# Nanobody designs against an HPt domain-containing protein

Target, an HPt domain-containing protein from Candidatus Phycosocius bacilliformis: MMRLDITKPDLSTLKSTYLSSLAVDQDRITGLLSELTYGLAEPRTYKELHRIAHAQAGNAATFGFERLGDAARTINQRLNQAHELSAELEAEVIAWLGELQQICRSYR

Starting nanobody (VHH): QVQLVESGGGLVQAGDSLRLACAASGIRLRYFQMGWFRQAPGKEREYIARILPDGSGAYYADSVKGRYTISRDNAKNTAYLQMNSLKPEDTANYYCAARAGASSSVDPDAYIYWGQGTQVTVSS

Predicted structure:
């Protein structure tokens, strides 16, 4: 049994807050992965991807998920600069969404 | 860090079989189309086979159709190439690669992650 002695917000509390906010997008992340994986992406797919990348760029590092936040910032920046995903960016997006999905499933 | 690592290459006789494996880390292969390519000395890289992310479709270059089988085990994060009835002209360095999407393009430039290669040498 692991218990944290809390005299101020700690990493466990910050992590729980982040996971709750990510769970709001859980179904959307799963849908985006399917659409991108199977060539079914539409303009709304990219709009939703951009919204999630923007939110994660602002939040993930703050709550202790620095690597995922860094990836989100890079993806968000590149989406701001282009209307389409290059093959390279698409692969990075799919890898990143897969990590987010795994986190959602690991912390239920 | 994404890494693809091929294994299973070696020296064999004409008519032999070999099974290559491509183990991935840093990505979940279930979301990627996998391909195998080969390159003989002094030649351009040649498309061999590709398999859709869920394994629902496997496709082959004419030069290997009927002799090679591509497969995947997404639970083990690994792709495979079974090579039967090997010929001396199959001698090459074999690469696995991963790309996003389910496109039928066999252009190597569409594949983003590549292994280091494993050598297959078929003696007559």

The site lay on two helical stretches of the target, L33 to Y38 and E88 to Q102, together with R67 and the loop residue G39. It mixed nonpolar side chains, such as L33 and I94, with the acidic E88, E90 and E92.

All structures and binding changes here were predicted by computation, not observed in experiments. Each design changed the nanobody and was compared with the reference, the best design up to that point. Numbering runs sequentially along each chain, without an antibody scheme.

## Design 1: I to K at position 112

Placing lysine at this CDR3 position was predicted to be harmful. Neither the starting nanobody nor the variant could be placed reliably on the target, so contacts offered no explanation.

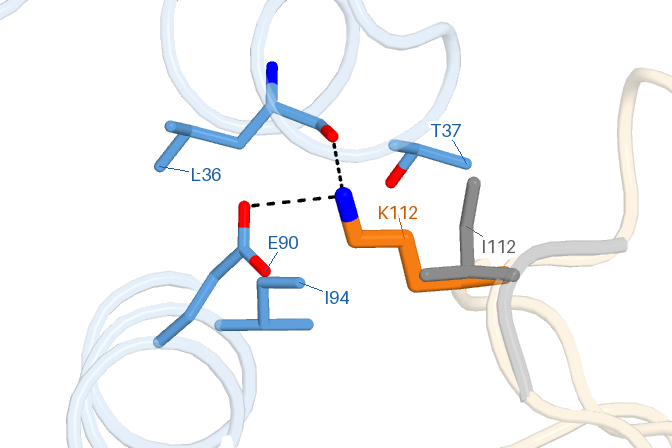
I to K at position 112 near target L36, T37, E90 and I94, with the old binder laid onto the new pose (old side chain gray, new one orange, target residues blue). Dashes in these pictures mark polar contacts in a single prediction; the text goes by what most predictions agree on, which may be fewer bonds.

## Design 2: P to Y at position 53

Predicted affinity decreased with tyrosine in this part of CDR2. Replacing proline frees the backbone, and tyrosine adds bulk, but the binding geometry was uncertain both before and after, leaving the cause open.

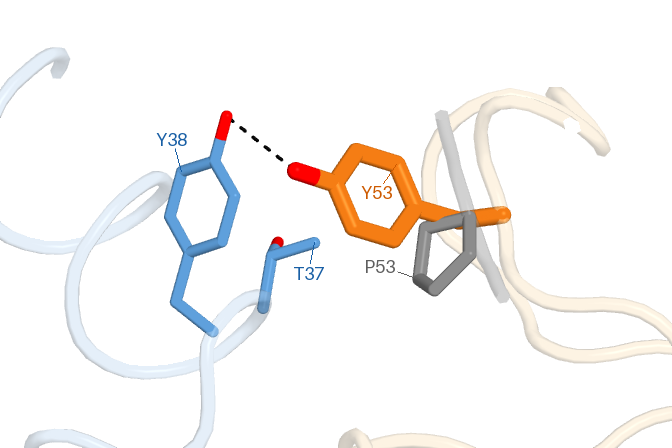
P to Y at position 53, with target T37 and Y38.

## Design 3: Y to F at position 31

This CDR1 change brought a predicted gain and became the reference. A definite pose emerged, with F31 lying against target L33, I94 and G98. Phenylalanine is tyrosine without the hydroxyl, and this nonpolar patch probably suited a ring with no polar group to bury.

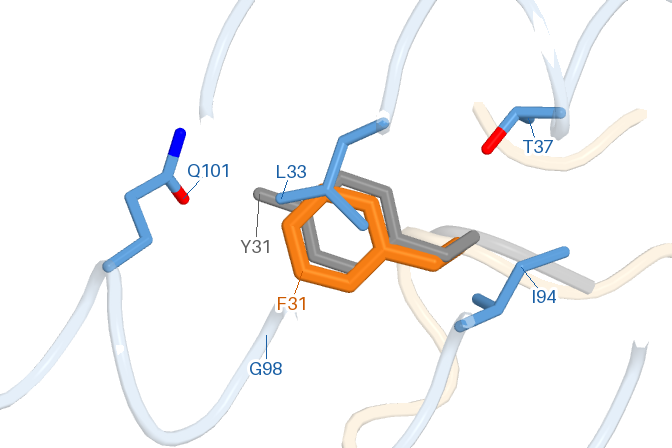
Y to F at position 31, with target L33, T37, I94, G98 and Q101.

## Design 4: A to K at position 102

Lysine here in CDR3 gave a predicted loss. The alanine had rested against target Y38 and made a backbone-to-backbone hydrogen bond with target T37, whereas the variant had no dependable pose. Lysine can make the same backbone bond, so those contacts did not explain the loss.

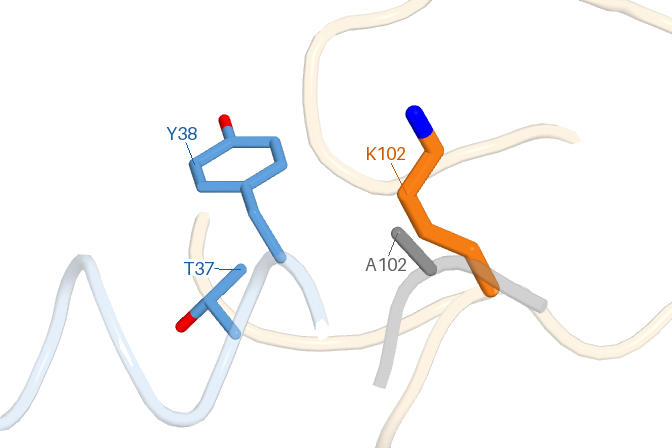
A to K at position 102, with target T37 and Y38.

## Design 5: G to H at position 101

Predicted affinity decreased sharply. G101 in CDR3 had only grazed target L36, T37 and I94, and with histidine the model no longer settled on a pose. There may have been little room for a side chain, or the loop may have needed a backbone shape that glycine adopts easily.

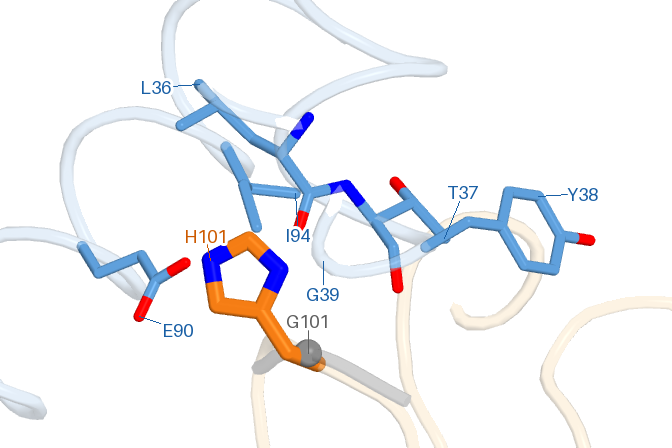
G to H at position 101, with the variant laid onto the earlier pose near target L36, T37, E90 and I94.

## Design 6: F to Y at position 32

Adding a hydroxyl to this CDR1 ring was predicted to be very harmful. F32 had sat against target A91, I94 and A95, and the tyrosine variant could not be placed reliably. Those side chains offer no hydrogen-bond partner, so a polar group was probably costly to bury there.

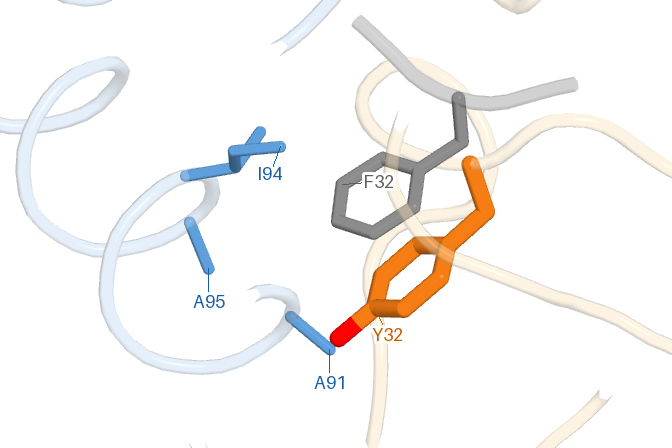
F to Y at position 32, with target A91, I94 and A95.

## Design 7: D to N at position 54

This CDR2 change was predicted to be harmless, though no real improvement, and was not kept. Aspartate and asparagine both hydrogen-bonded to target Y38, which suggested that the contact did not need a negative charge.

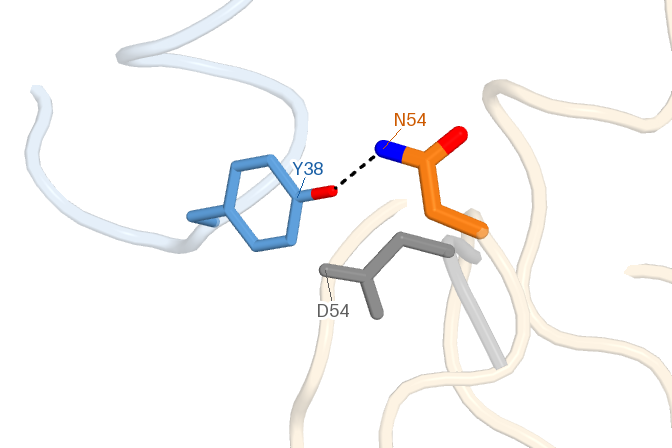
D to N at position 54, with target Y38.

## Design 8: I to H at position 112

Predicted affinity increased, making this the new reference. The isoleucine had contacted target A87, E88 and A91. Histidine kept E88 and A91 and also reached E92, forming a hydrogen bond with it. A ring that can both cover a surface and donate a hydrogen bond plausibly suited this acidic edge. Elsewhere, nanobody I27 gained contact with target A95, while nanobody R28 and A102 lost their packing against target Q102 and Y38, respectively.

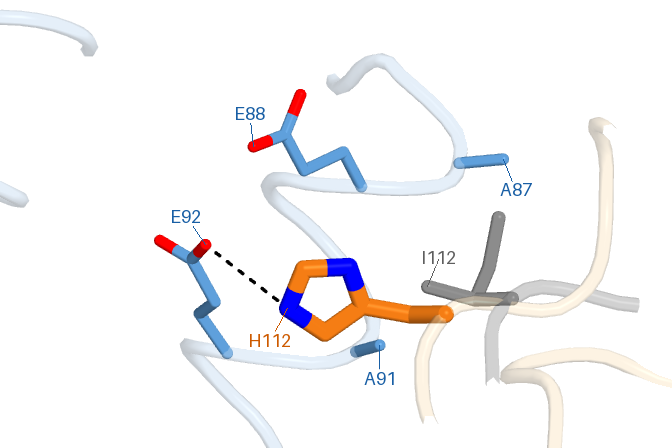
I to H at position 112, with target A87, E88, A91 and E92.

## Design 9: I to P at position 27, G to P at position 101, H to R at position 112

Together these changes produced a large predicted loss. In the reference, I27 in CDR1 had leaned on target A95, G101 had brushed target L36 and T37, and H112 had hydrogen-bonded to target E92. The variant had no clear pose. The prolines could have distorted their loops, and arginine might not have reproduced histidine's fit, but the effects could not be separated.

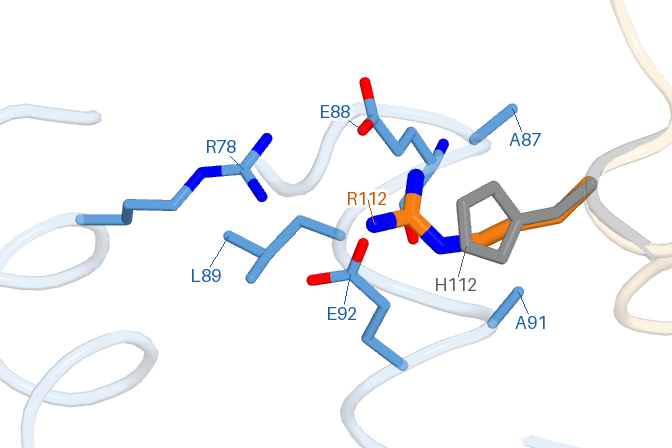
H to R at position 112, with the variant laid onto the earlier pose near target E88, A91 and E92.

## Design 10: R to Q at position 28, F to N at position 32, A to Y at position 100

This combination was predicted to be very harmful. R28 in CDR1 had contacted target G98, F32 had covered target A91, I94 and A95, and A100 in CDR3 had sat against target E90 and A91. The pose became uncertain. Losing the nonpolar ring at 32 and crowding position 100 were both plausible causes, neither isolated here.

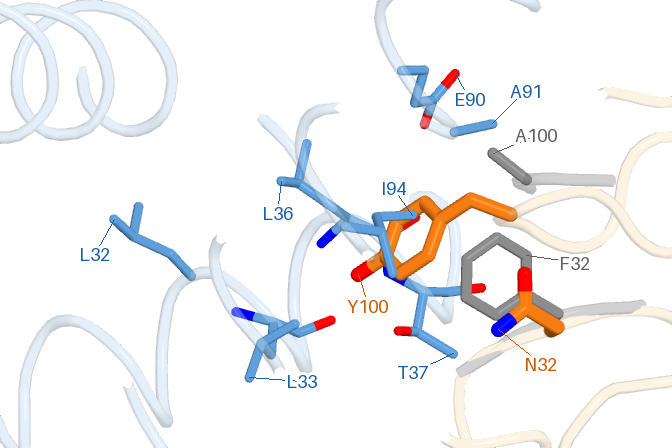
A to Y at position 100 and F to N at position 32, with the variant laid onto the earlier pose near target E90, A91 and I94.

## Design 11: R to T at position 28, R to E at position 30, A to K at position 102

The result was a predicted gain, and all three changes entered the reference. R30 in CDR1 had hydrogen-bonded to target Q101 but also sat near the like-charged target R105. E30 had neither interaction and just grazed target T37. Position 28 went from resting on target G98 to lightly touching target Q102. K102 lay against target Y38, where the alanine had only brushed target T37.

Relief of charge repulsion may have helped, but no single change could be credited. K102 alone had been a predicted loss on an earlier reference, so either its effect depended on context or the other changes outweighed it.

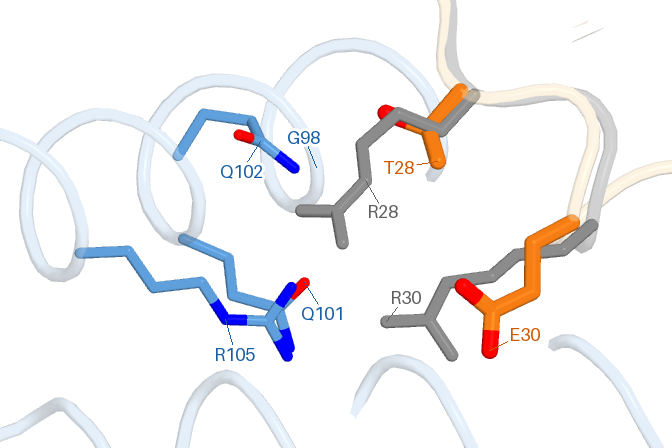
R to E at position 30 and R to T at position 28, with target G98, Q101, Q102 and R105.

## Design 12: F to T at position 31, P to R at position 53, G to R at position 101

Predicted affinity decreased steeply. F31 had covered target L33 and I94, P53 had rested on target T37, and G101 had skimmed target L36 and T37. No reliable pose remained. The design removed a nonpolar ring and put long, charged side chains where compact residues had been, and any of these changes could have contributed.

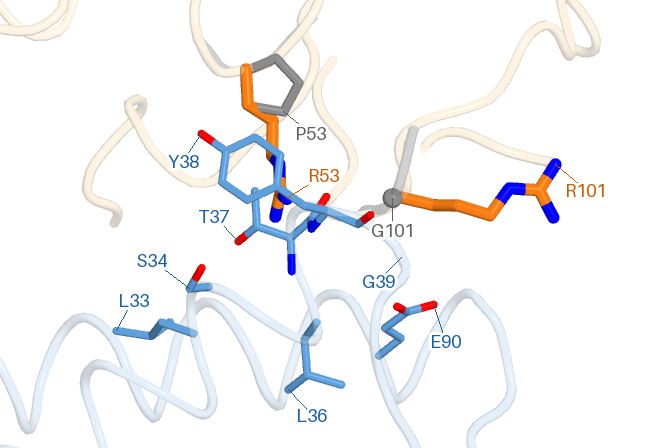
G to R at position 101 and P to R at position 53, with the variant laid onto the earlier pose near target L36, T37 and Y38.

## Design 13: V to T at position 106

Threonine at this CDR3 position was predicted to be harmful. Neither it nor valine touched the target consistently, yet nanobody H112 lost both its packing and its hydrogen bond with target E92. The more polar residue may have shifted the loop, acting on the interface indirectly.

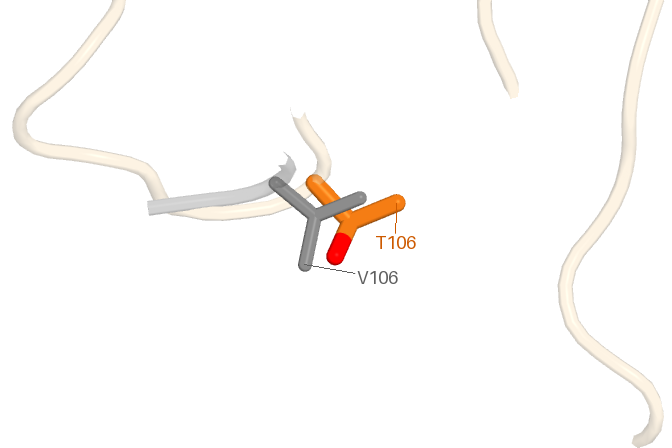
V to T at position 106, with no target residue close enough to be drawn.

## Design 14: P to Q at position 53, A to K at position 100, Y to M at position 113

A large predicted loss followed. P53 had contacted target T37, A100 had sat against target E90 and A91, and Y113 in CDR3 had lightly touched target A91, E92 and A95. The variant's placement was uncertain. Lysine might have been too long for position 100 despite the nearby acid, but the other changes could equally have been responsible.

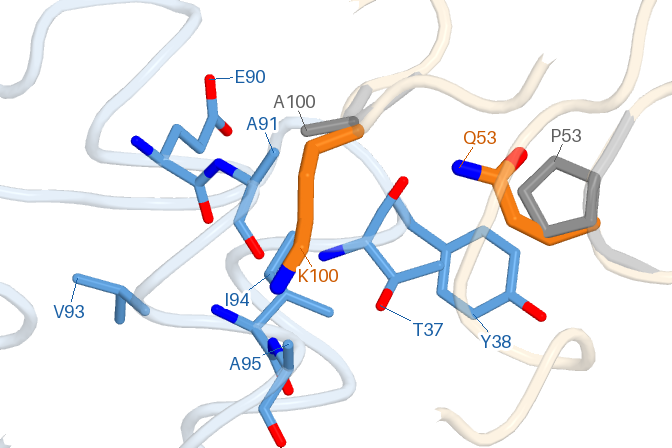
A to K at position 100 and P to Q at position 53, with the variant laid onto the earlier pose near target T37, E90 and A91.

## Design 15: A to T at position 58

Predicted affinity was essentially unchanged, and the reference stayed as it was. This CDR2 position made no lasting contact with the target in either form. Nanobody T28 gained a hydrogen bond to target Q102, without any clear benefit.

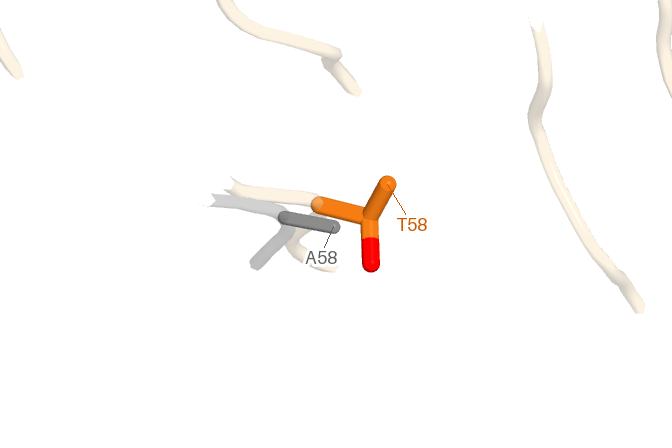
A to T at position 58, with no target residue close enough to be drawn.

## Design 16: F to K at position 31

Lysine was predicted to be very harmful here. The phenylalanine had lain against target L33 and I94, and without it the pose was unresolved. Together with the predicted gain from removing the tyrosine hydroxyl, this suggested that the patch favored a wholly nonpolar partner.

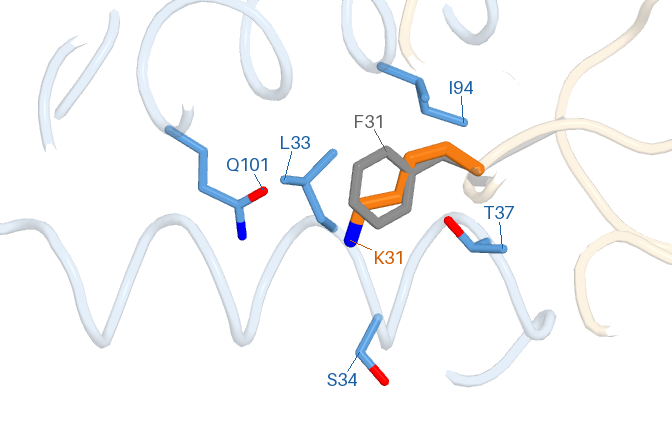
F to K at position 31, with the variant laid onto the earlier pose near target L33, T37 and I94.

## Design 17: F to N at position 32

Made alone, this change caused a large predicted loss. The ring's contact with target A91, I94 and A95 gave way to an uncertain pose. Asparagine is small and polar, while the tyrosine tried earlier kept the ring, so added polarity was the likeliest shared cause.

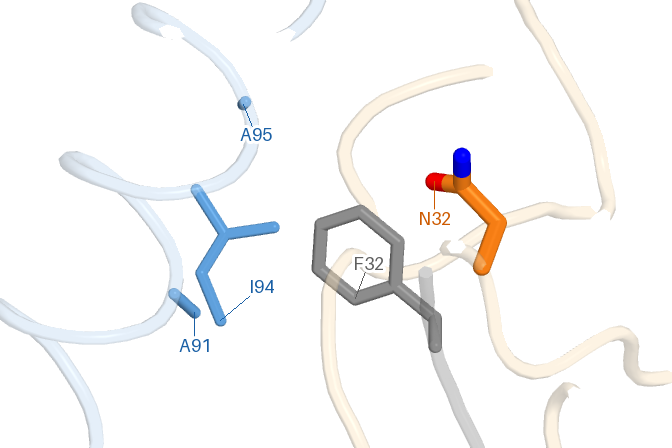
F to N at position 32, with target A91, I94 and A95.

## Design 18: R to Q at position 99

This CDR3 change was predicted to be helpful and became the reference. Neither residue contacted the target persistently, but nearby contacts shifted. Nanobody K102 left target Y38, settled against target G39 and E90, and gained a backbone-to-backbone hydrogen bond with target T37. Nanobody A100 lost contact with target A91. Removing arginine's bulk and charge may have let the loop sit differently.

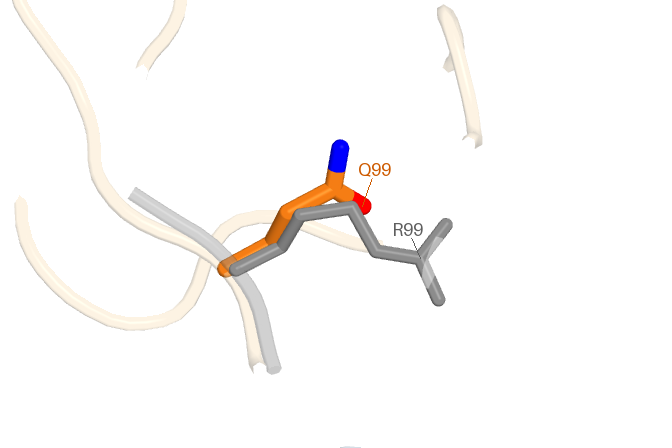
R to Q at position 99, with no target residue close enough to be drawn.

## The final design

Design 18 was the best overall: QVQLVESGGGLVQAGDSLRLACAASGITLEFFQMGWFRQAPGKEREYIARILPDGSGAYYADSVKGRYTISRDNAKNTAYLQMNSLKPEDTANYYCAAQAGKSSSVDPDAYHYWGQGTQVTVSS

It carried T28, E30, F31, Q99, K102 and H112 in place of the starting residues. Its predicted gain over the start was large, although the modelled interface was only moderately certain.

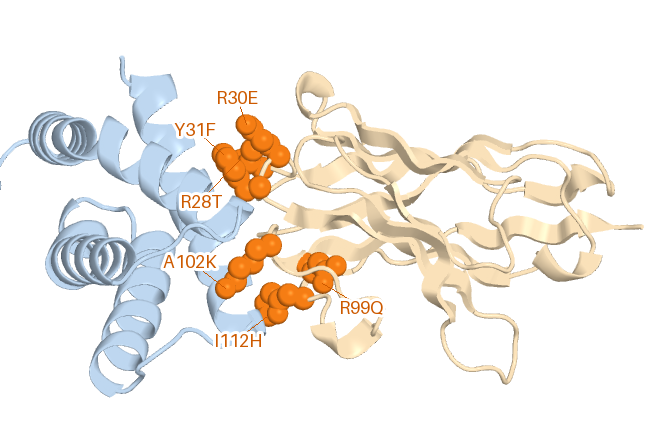
The final complex, with the target pale blue, the nanobody pale orange and the side chains that differ from the start as orange spheres.

## What the target wanted

The predictions favored nonpolar rings at the center of the site: nanobody F31 against target L33 and I94, and F32 against target A91, I94 and A95. Nanobody I27 and Y113 added contact with target A95, and P53 with target T37.

At the acidic edge they favored histidine at nanobody position 112, hydrogen-bonded to target E92. Nanobody K102 formed a salt bridge with target E90 and a backbone bond with target T37 in the final model, but lysine there was never shown to help alone.

The predictions argued against polar or charged groups at nanobody positions 31 and 32, and against replacing G101 or P53. Large residues at 100 also fared poorly, though only in combinations, and removing the positive charge near target R105 was likewise tested only alongside other changes. Away from the target, the model preferred glutamine to arginine at 99 and valine to threonine at 106, probably because these residues shaped how CDR3 met the site.